# Designing an antibody Fv against RecX

The starting design is an antibody Fv modelled against the regulatory protein RecX from Actinomycetota.

Target sequence: MSDDAYEAALRALHHRDRTELEIEEQLRARGFSDDDCSRALETLRRTGLVDDERFARSRASSLSERGAGNTLIRARLAEAGVASDLVDGALDAVEEEVARARRIVERRGASPKTARYLYGKGFSDEAIRTVIAEDDSGELG

Starting design: VH: QVQLQQSRAELARPGASVKMSCKASGYLFTLLNMQWVKQRPGQALEWIGYINPRSGKTKNNQKFKDKATLTADKSSSTAYMQLSSLTSDDSAVYYCARSRGYFDYWGQGTTLTVSS VL: DIVLTQSPAILSVTPGDSVSLSCRASQSVSGFLHWYQQRSHESPRLLITYALFPASGIPSRFSGNGSGTDFTLNINSVETEDFGMYFCQQILRYPLTFGGGTKLEIK

This is the structural model for those sequences.
């Protein structure tokens, strides 16, 4: 019983890294009991096969590389069940939001269209205003 | 299907205490904090505090520090809130809510009426 | 404590109208603001997370924007099921606080 839950969790982990919450949700969807889920997660945590801090750093880096702003990154990590201090640590490890926004503006031009693009990617209003103002008179085009 | 089932309505006298419950199902109770919220009729929501069911650690709004005591029972997947030294200001609907930084699932509410 | 001021307090509209609800914070909450709907005699329902992102199952007519101190919930083409109370919530600093609400009612 508990060995079956642990084996199911290992199969889920073969596909990608996951949080404790994500593993619990998959085990419960398969009908495993609270006791089975708890025992499996305790073993996975003890052995390091599940590690929410590692998950947060890897996911933040991946989302950042795909052009996500910090608000979107925080939202995705929180939804996965990552504690807020781990989210902060993961964001400290990626390049500053303003620098990432600046490169996007350099490629796309400082315009209202680019500001809307950055907003849709989850960049903070402060970062968007900063990079648009730097590139021109501080007005969107 | 995540559900938070709250205990039935309470009628109490000033000065008494009541203890209401919030039973969680559809997820592992110990993975997420349980929040408590007060709403007086026609008024805004007020955050009371939360409990971490795994550790038993709590954080309370200072306004409710001596009013509300939060506990949890892991074996029954149930969070509890005890309200003490009741006054008419405590008459309200009380909600529990599961939190991932935002309150994604809410109980149906427990109505407390404090009357002399 | 961070005070969230919602305006207007009451918004009377006809189904099919598009509306915007305002939430203003007494100090910056960055993007750490959520929106909830509460229909009459119901518990709150999560609508928008982190100012911008609709929760699972929320109709596309609901959208949010804003950052820092000024936030807006938009309802495009109000439906009869949308009447009720709308609350914003900040989670940046303890104590967590909610706005006073906007009542959306039929004209």
């Amino acid at each position: 019983m508990s060995d079956d839950a642990y084996e199911a969790a290992l199969r889920a982990l073969h596909h990608r890294d996951r949080t404790e919450l994500e593993i619990e949700e998959q085990l419960r969807a398969r009908g495993f009991s609270d006791d089975d889920c708890s025992r499996a997660l305790e073993t996975l945590r003890r052995t390091g096969l599940v590690d929410d801090e590692r998950f947060a750093r890897s996911r933040a880096s991946s989302l950042s590389e795909r052009g996500a702003g910090n608000t979107l990154i925080r939202a995705r990590l929180a939804e996965a069940g990552v504690a807020s201090d781990l989210v902060d640590g993961a964001l400290d490890a990626v390049e500053e939001e303003v620098a990432r926004a600046r490169r996007i503006v350099e490629r796309r031009g400082a315009s209202p269209k680019t500001a809307r693009y950055l907003y849709g990617k989850g960049f903070s209003d402060e970062a968007i205003r900063t990079v648009i103002a730097e590139d021109d008179s501080g007005e969107l085009g | 299907q995540v559900q938070l089932q709250q205990s039935r309505a309470e009628l109490a006298r000033p000065g008494a205490s009541v203890k209401m419950s919030c039973k969680a199902s559809g997820y592992l109770f110990t993975l997420l904090n349980m929040q408590w919220v007060k709403q007086r009729p026609g008024q805004a929501l007020e955050w009371i505090g939360y409990i971490n069911p795994r550790s038993g650690k709590t954080k309370n709004n200072q306004k409710f520090k001596d009013k509300a005591t939060l506990t949890a029972d892991k074996s029954s997947s149930t969070a509890y809130m005890q309200l003490s030294s009741l006054t008419s200001d405590d008459s309200a609907v009380y909600y529990c809510a599961r939190s991932r930084g935002y309150f994604d699932y809410w109980g149906q509410g427990t109505t407390l009426t404090v009357s002399s | 404590d961070i005070v969230l001021t919602q305006s207007p307090a009451i918004l009377s509209v006809t189904p099919g109208d598009s509306v915007s609800l305002s939430c203003r914070a007494s100090q910056s909450v960055s993007g750490f603001l959520h929106w909830y709907q509460q229909r009459s005699h119901e518990s709150p329902r999560l609508l928008i997370t982190y100012a911008l992102f609709p929760a699972s199952g929320i109709p596309s007519r609901f959208s949010g924007n804003g950052s820092g101190t000024d936030f807006t919930l938009n309802i495009n083409s109000v439906e009869t099921e949308d009447f009720g109370m709308y609350f914003c919530q900040q989670i940046l600093r303890y104590p967590l606080t909610f706005g006073g609400g906007t009542k959306l009612e039929i004209k």

Every structure and outcome here comes from computation, not measurement. Binder residues carry H: (heavy chain) or L: (light chain), target residues have no prefix, and numbering runs sequentially along each chain.

In CDR-H1, H:L28, H:L31 and H:L32 cover a helical patch around E20, L21 and E24. H:R54 forms a salt bridge with E20, and H:R100 forms one with E25. L:F32, L:Y50 and L:F53 lie along the helix spanning T71 to A78, while other light-chain residues reach Y119 and D125.

Each design is built from, and compared with, the best so far, called the reference.

## 1. H:L31R and H:N52E

What happens when H:L31R and H:N52E add charges to CDR-H1 and CDR-H2?

The design comes out behind in the prediction. H:L31 rests against E20, L21 and E24, whereas H:N52 has no stable contact. The variant cannot be placed reliably. Losing leucine's nonpolar surface may matter, but either replacement could be responsible.

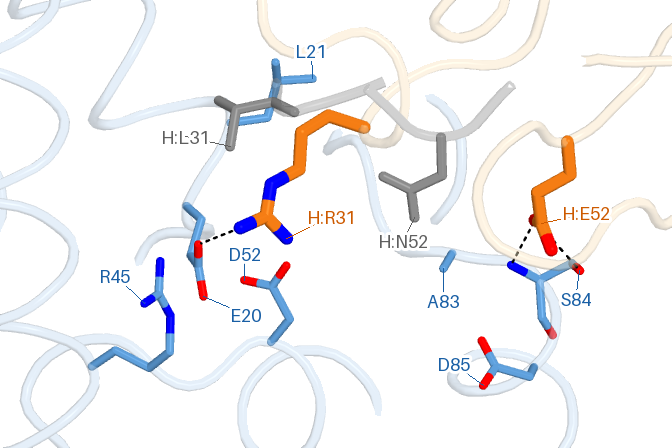
H:L31R and H:N52E near E20, L21, R45 and D52, with old side chains gray, new ones orange and target residues blue. The close-ups each come from a single predicted structure, whose polar contacts are dashed; only those that persist from model to model count as bonds in the text.

## 2. H:L32Y and H:Y102Q

How does H:L32Y fare alongside H:Y102Q in CDR-H3?

The pair is predicted to weaken binding. In the reference, H:L32 makes a hydrophobic contact with L21, and H:Y102 grazes E79. The new side chains' positions are uncertain, so contacts cannot explain the decline.

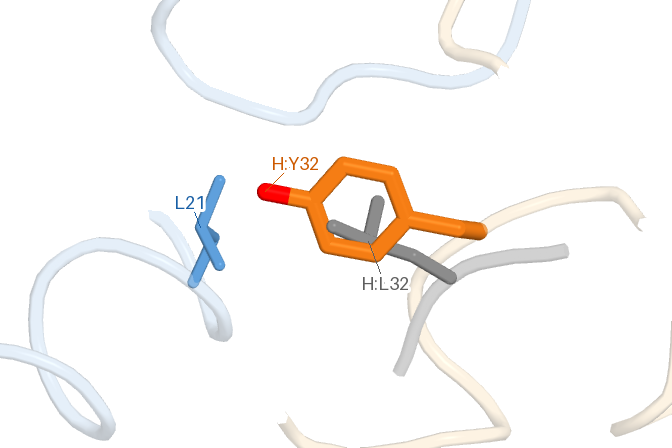
H:L32Y beside L21.

## 3. H:L28K and H:R54N

What follows from H:L28K in CDR-H1 and H:R54N in CDR-H2?

By the model, this design is less likely to bind. H:L28 touches E24, D34 and C37, and H:R54 pairs with E20. No dependable pose emerges, but asparagine cannot form that salt bridge, and lysine may substitute poorly for leucine despite the nearby acids.

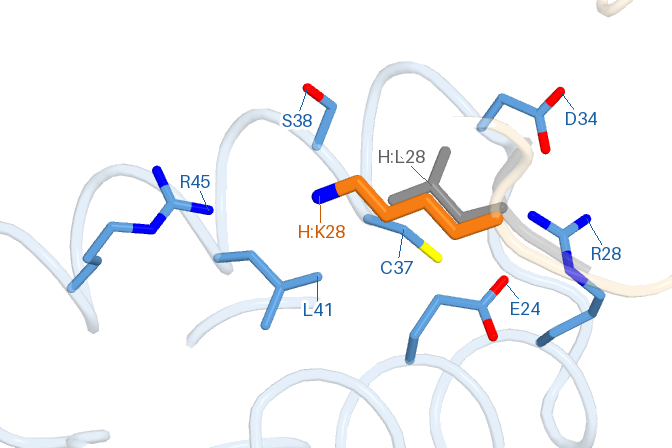
H:L28K overlaid on the reference pose, near E24, D34, C37 and S38.

## 4. H:G26A and H:L32T

How does CDR-H1 respond to H:G26A with H:L32T?

These replacements are predicted to destabilize the complex. H:G26 only brushes R28, while H:L32 leans on L21. The variant's placement is unresolved. Alanine might restrict the loop, or the smaller, more polar threonine might cover L21 less well.

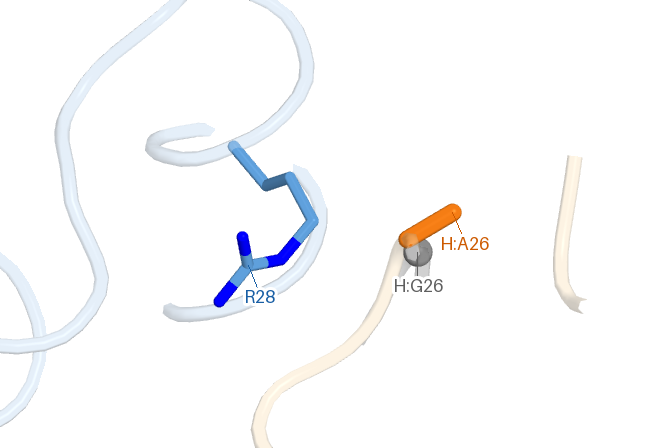
H:G26A beside R28.

## 5. L:Y50V

What does L:Y50V do in CDR-L2?

It is predicted to weaken binding, so the starting design remains the reference. The tyrosine lies across A75 and A78, whose small side chains let a ring approach the helix. Valine probably cannot span that surface, though there is no trustworthy pose to confirm this.

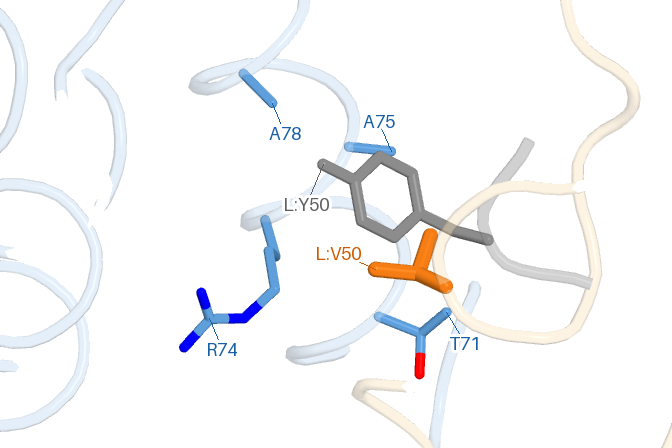
L:Y50V with T71, R74, A75 and A78.

## 6. L:G31S and L:F53Y

What comes of adding hydroxyls to CDR-L1 and CDR-L2 through L:G31S and L:F53Y?

The design comes out ahead in the prediction and becomes the reference. Neither L:G31 nor L:S31 holds a steady contact, and L:Y53 gives up phenylalanine's contacts with T71, L72 and A75.

The binder shifts, however. L:F32 gains L72, and L:R93 meets Y119 and hydrogen-bonds to its backbone, while L:Y50 leaves A75. The benefit may come from this repositioning, and neither replacement can be credited alone.

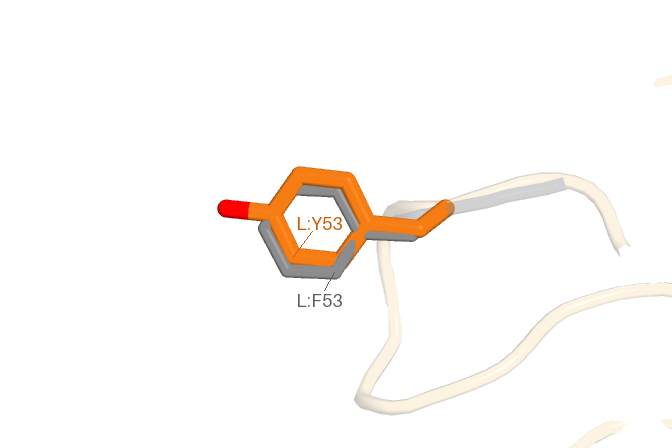
L:F53Y, with the old binder overlaid on the new pose.

## 7. H:R54K

Does H:R54K, exchanging one positive side chain for another, matter?

Predicted binding is about unchanged, and the reference keeps arginine. Lysine preserves the E20 salt bridge and avoids arginine's closeness to the positive R45, but L:R93 loses its hydrogen bond to Y119. These effects may offset each other.

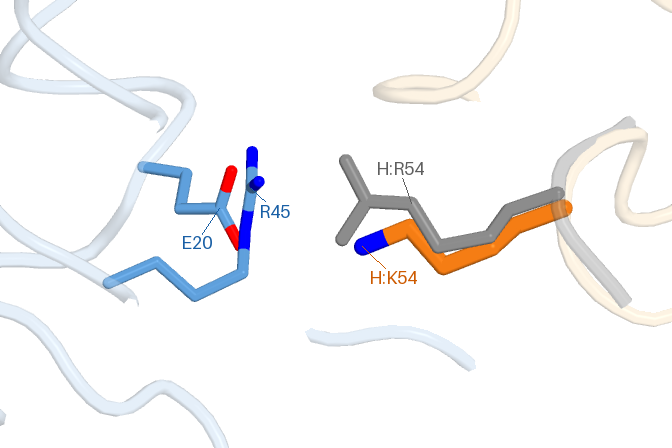
H:R54K with E20 and R45.

## 8. H:L31Y and H:L32I

What if H:L31Y and H:L32I replace neighboring CDR-H1 leucines?

The design falls far behind in the prediction. Both leucines touch L21, and H:L31 also meets E20 and E24. A bulky ring or a beta-branched side chain may fit this helix poorly, although the variant's arrangement is uncertain.

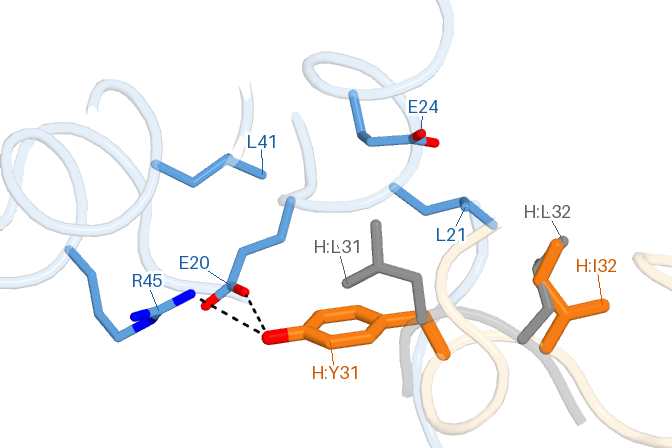
H:L31Y and H:L32I near E20, L21 and E24.

## 9. H:L28W and L:R93Y

How does H:L28W combine with L:R93Y in CDR-L3?

The complex is predicted to be greatly destabilized. In the reference, H:L28 sits against E24 and S38, while L:R93 contacts T71 and Y119 and hydrogen-bonds to the backbones of Y119 and F123. The variant has no reliable placement. Tryptophan may crowd its site, and tyrosine is unlikely to reproduce arginine's hydrogen bonding.

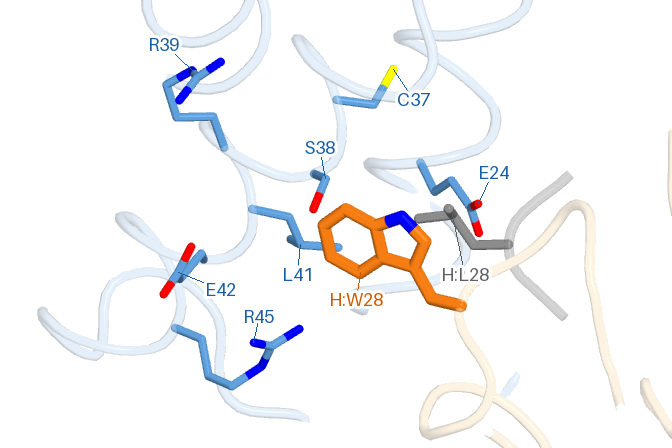
H:L28W near E24, C37, S38 and L41.

## 10. L:F32H

What is the effect of L:F32H in CDR-L1?

It is predicted to strengthen binding greatly and is carried forward. Phenylalanine lies against L72, A75 and R76, whereas histidine rests against R74 and hydrogen-bonds to it. Its ring nitrogens offer polar chemistry that phenylalanine lacks, which plausibly contributes.

The pose also moves. L:S31 now hydrogen-bonds to T71 and H:Y102 reaches A78. H:R100 leaves L21, L:Y50 leaves E79, and L:R93 loses its bond to the Y119 backbone.

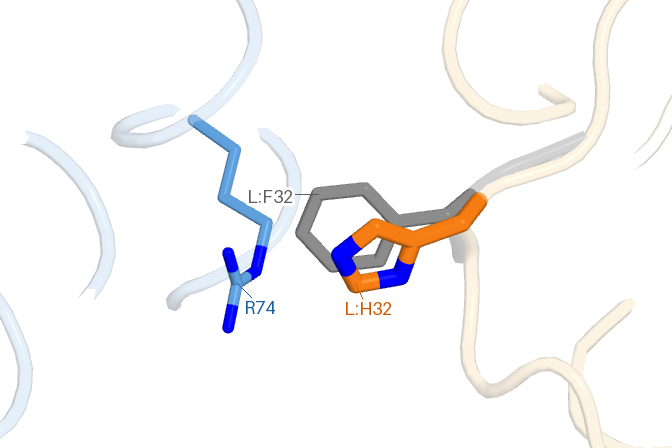
L:F32H beside R74, with the old binder overlaid on the new pose.

## 11. H:Y102R

How does H:Y102R, a new positive charge in CDR-H3, fare?

The model makes this design less likely to bind, so tyrosine stays. Arginine trades the A78 contact for one with E79, without forming a salt bridge. H:L32 also loses L21, L:Y50 loses A78 and L:L52 loses T71, suggesting that the ring helps seat both chains.

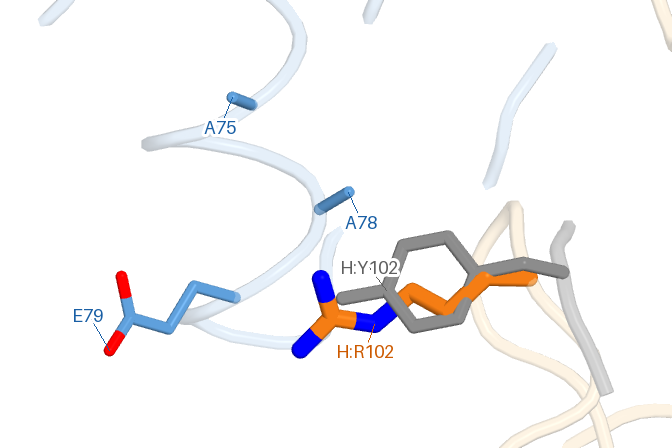
H:Y102R with A75, A78 and E79.

## 12. H:L32F and H:N52E

What results from pairing H:L32F with H:N52E?

The pair is predicted to stabilize the complex, and both enter the reference. H:F32 keeps leucine's contact with L21, while H:E52, like asparagine, finds no steady target partner.

Elsewhere, H:R100 exchanges its bonds to E25 and the E79 backbone for a D52 salt bridge, a hydrogen bond to the G81 backbone and contact with A83. L:Y53 loses a hydrogen bond to the L72 backbone. The CDR-H3 rearrangement may explain the gain, but which replacement drives it is unknown.

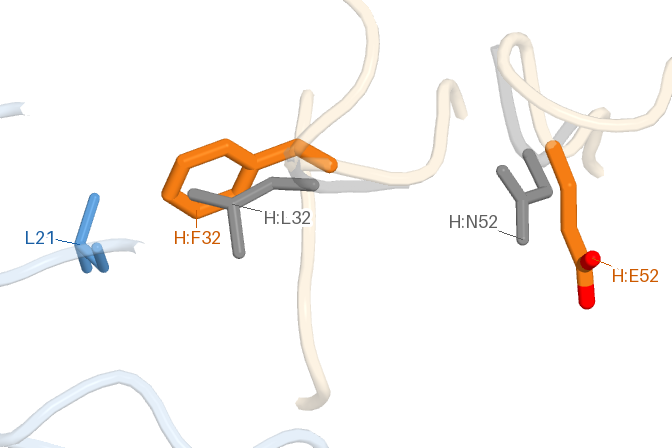
H:L32F and H:N52E, shown with L21.

## 13. H:L28M and H:R54L

Where do H:L28M and H:R54L leave the design?

It comes out far behind in the prediction. H:L28 fits against E24 and S38, and its backbone hydrogen-bonds to E24. The variant's pose is uncertain, but H:L54 cannot keep arginine's salt bridge with E20. That is a likely cost, and the flexible methionine may add another.

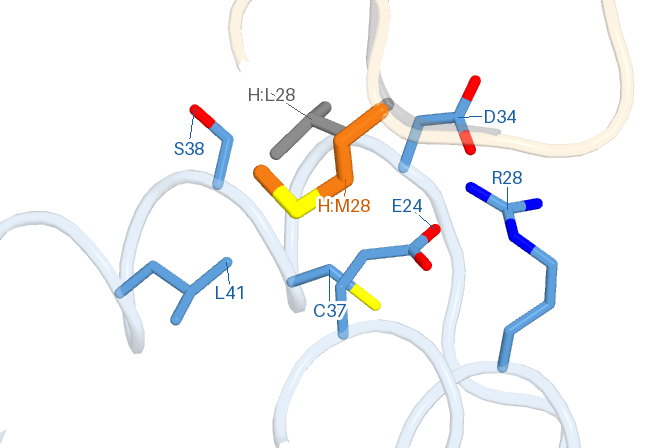
H:L28M overlaid on the reference pose, near E24, D34, C37 and S38.

## 14. H:F32W and H:R54K

What do H:F32W and H:R54K do together?

They are predicted to weaken binding sharply. Tryptophan still touches L21, but H:L31 no longer does. H:L28 gains D34 while losing S38 and its hydrogen bond to E24. Lysine sits near R45 without the E20 salt bridge. Because H:R54K alone is neutral in design 7, the larger ring may be displacing this patch, although the background differs.

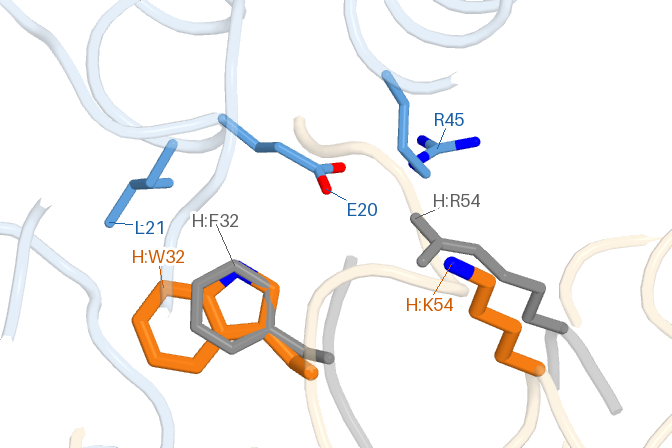
H:R54K and H:F32W with E20, L21 and R45.

## 15. H:Y27M and H:F32I

How do H:Y27M and H:F32I in CDR-H1 affect the complex?

By the model, the design is far less likely to bind. H:M27 skims E24 and R28 as tyrosine does, but H:I32 loses phenylalanine's contact with L21. The binder shifts, separating H:L31 from L21 and H:R100 from D52 and A83. Isoleucine's shape is a plausible cause, though it is not tested alone.

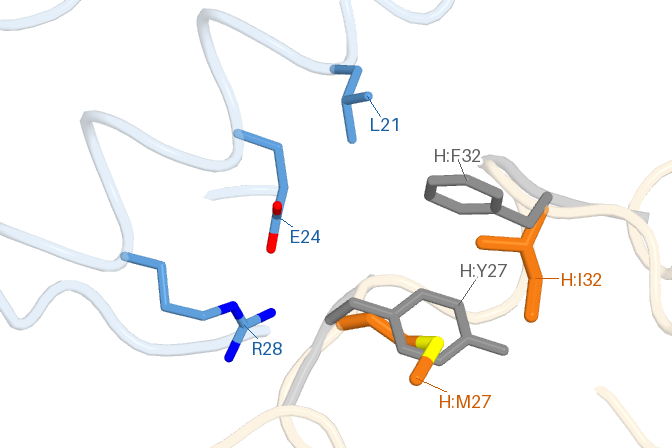
H:Y27M and H:F32I with L21, E24 and R28.

## The resulting design

Design 12 is the best overall, carrying H:L32F, H:N52E, L:G31S, L:F32H and L:F53Y. It comes out far ahead of the start in the prediction, with a confidently modelled interface.

Final sequence: VH: QVQLQQSRAELARPGASVKMSCKASGYLFTLFNMQWVKQRPGQALEWIGYIEPRSGKTKNNQKFKDKATLTADKSSSTAYMQLSSLTSDDSAVYYCARSRGYFDYWGQGTTLTVSS VL: DIVLTQSPAILSVTPGDSVSLSCRASQSVSSHLHWYQQRSHESPRLLITYALYPASGIPSRFSGNGSGTDFTLNINSVETEDFGMYFCQQILRYPLTFGGGTKLEIK

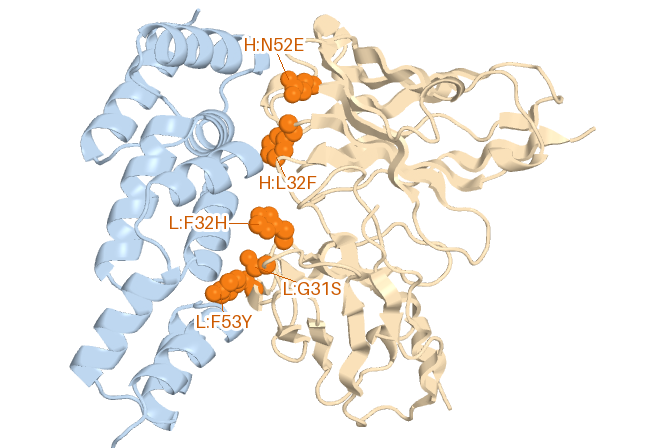
The final complex, with the target pale blue, the binder pale orange and side chains that differ from the start as orange spheres.

## What RecX wants from a binder

Around E20, L21 and E24, the predictions favor nonpolar H:L28, H:L31 and H:F32, with a positive side chain at H:54 reaching E20. H:R100 adds a salt bridge to D52 and hydrogen bonds to the backbones of G81 and S84.

Along T71 to A78, they favor rings at L:Y50, L:Y53 and H:Y102, accompanied by polar partners. In the final model, L:S31 hydrogen-bonds to T71 and R74. L:H32, the clearest single gain, lies against R74 and now hydrogen-bonds to D88.

The predictions argue most directly against valine at L:50 and arginine at H:102. Evidence from paired replacements also discourages changing H:L28 or H:L31, removing the charge at H:54, or putting tyrosine, tryptophan, threonine or isoleucine at H:32.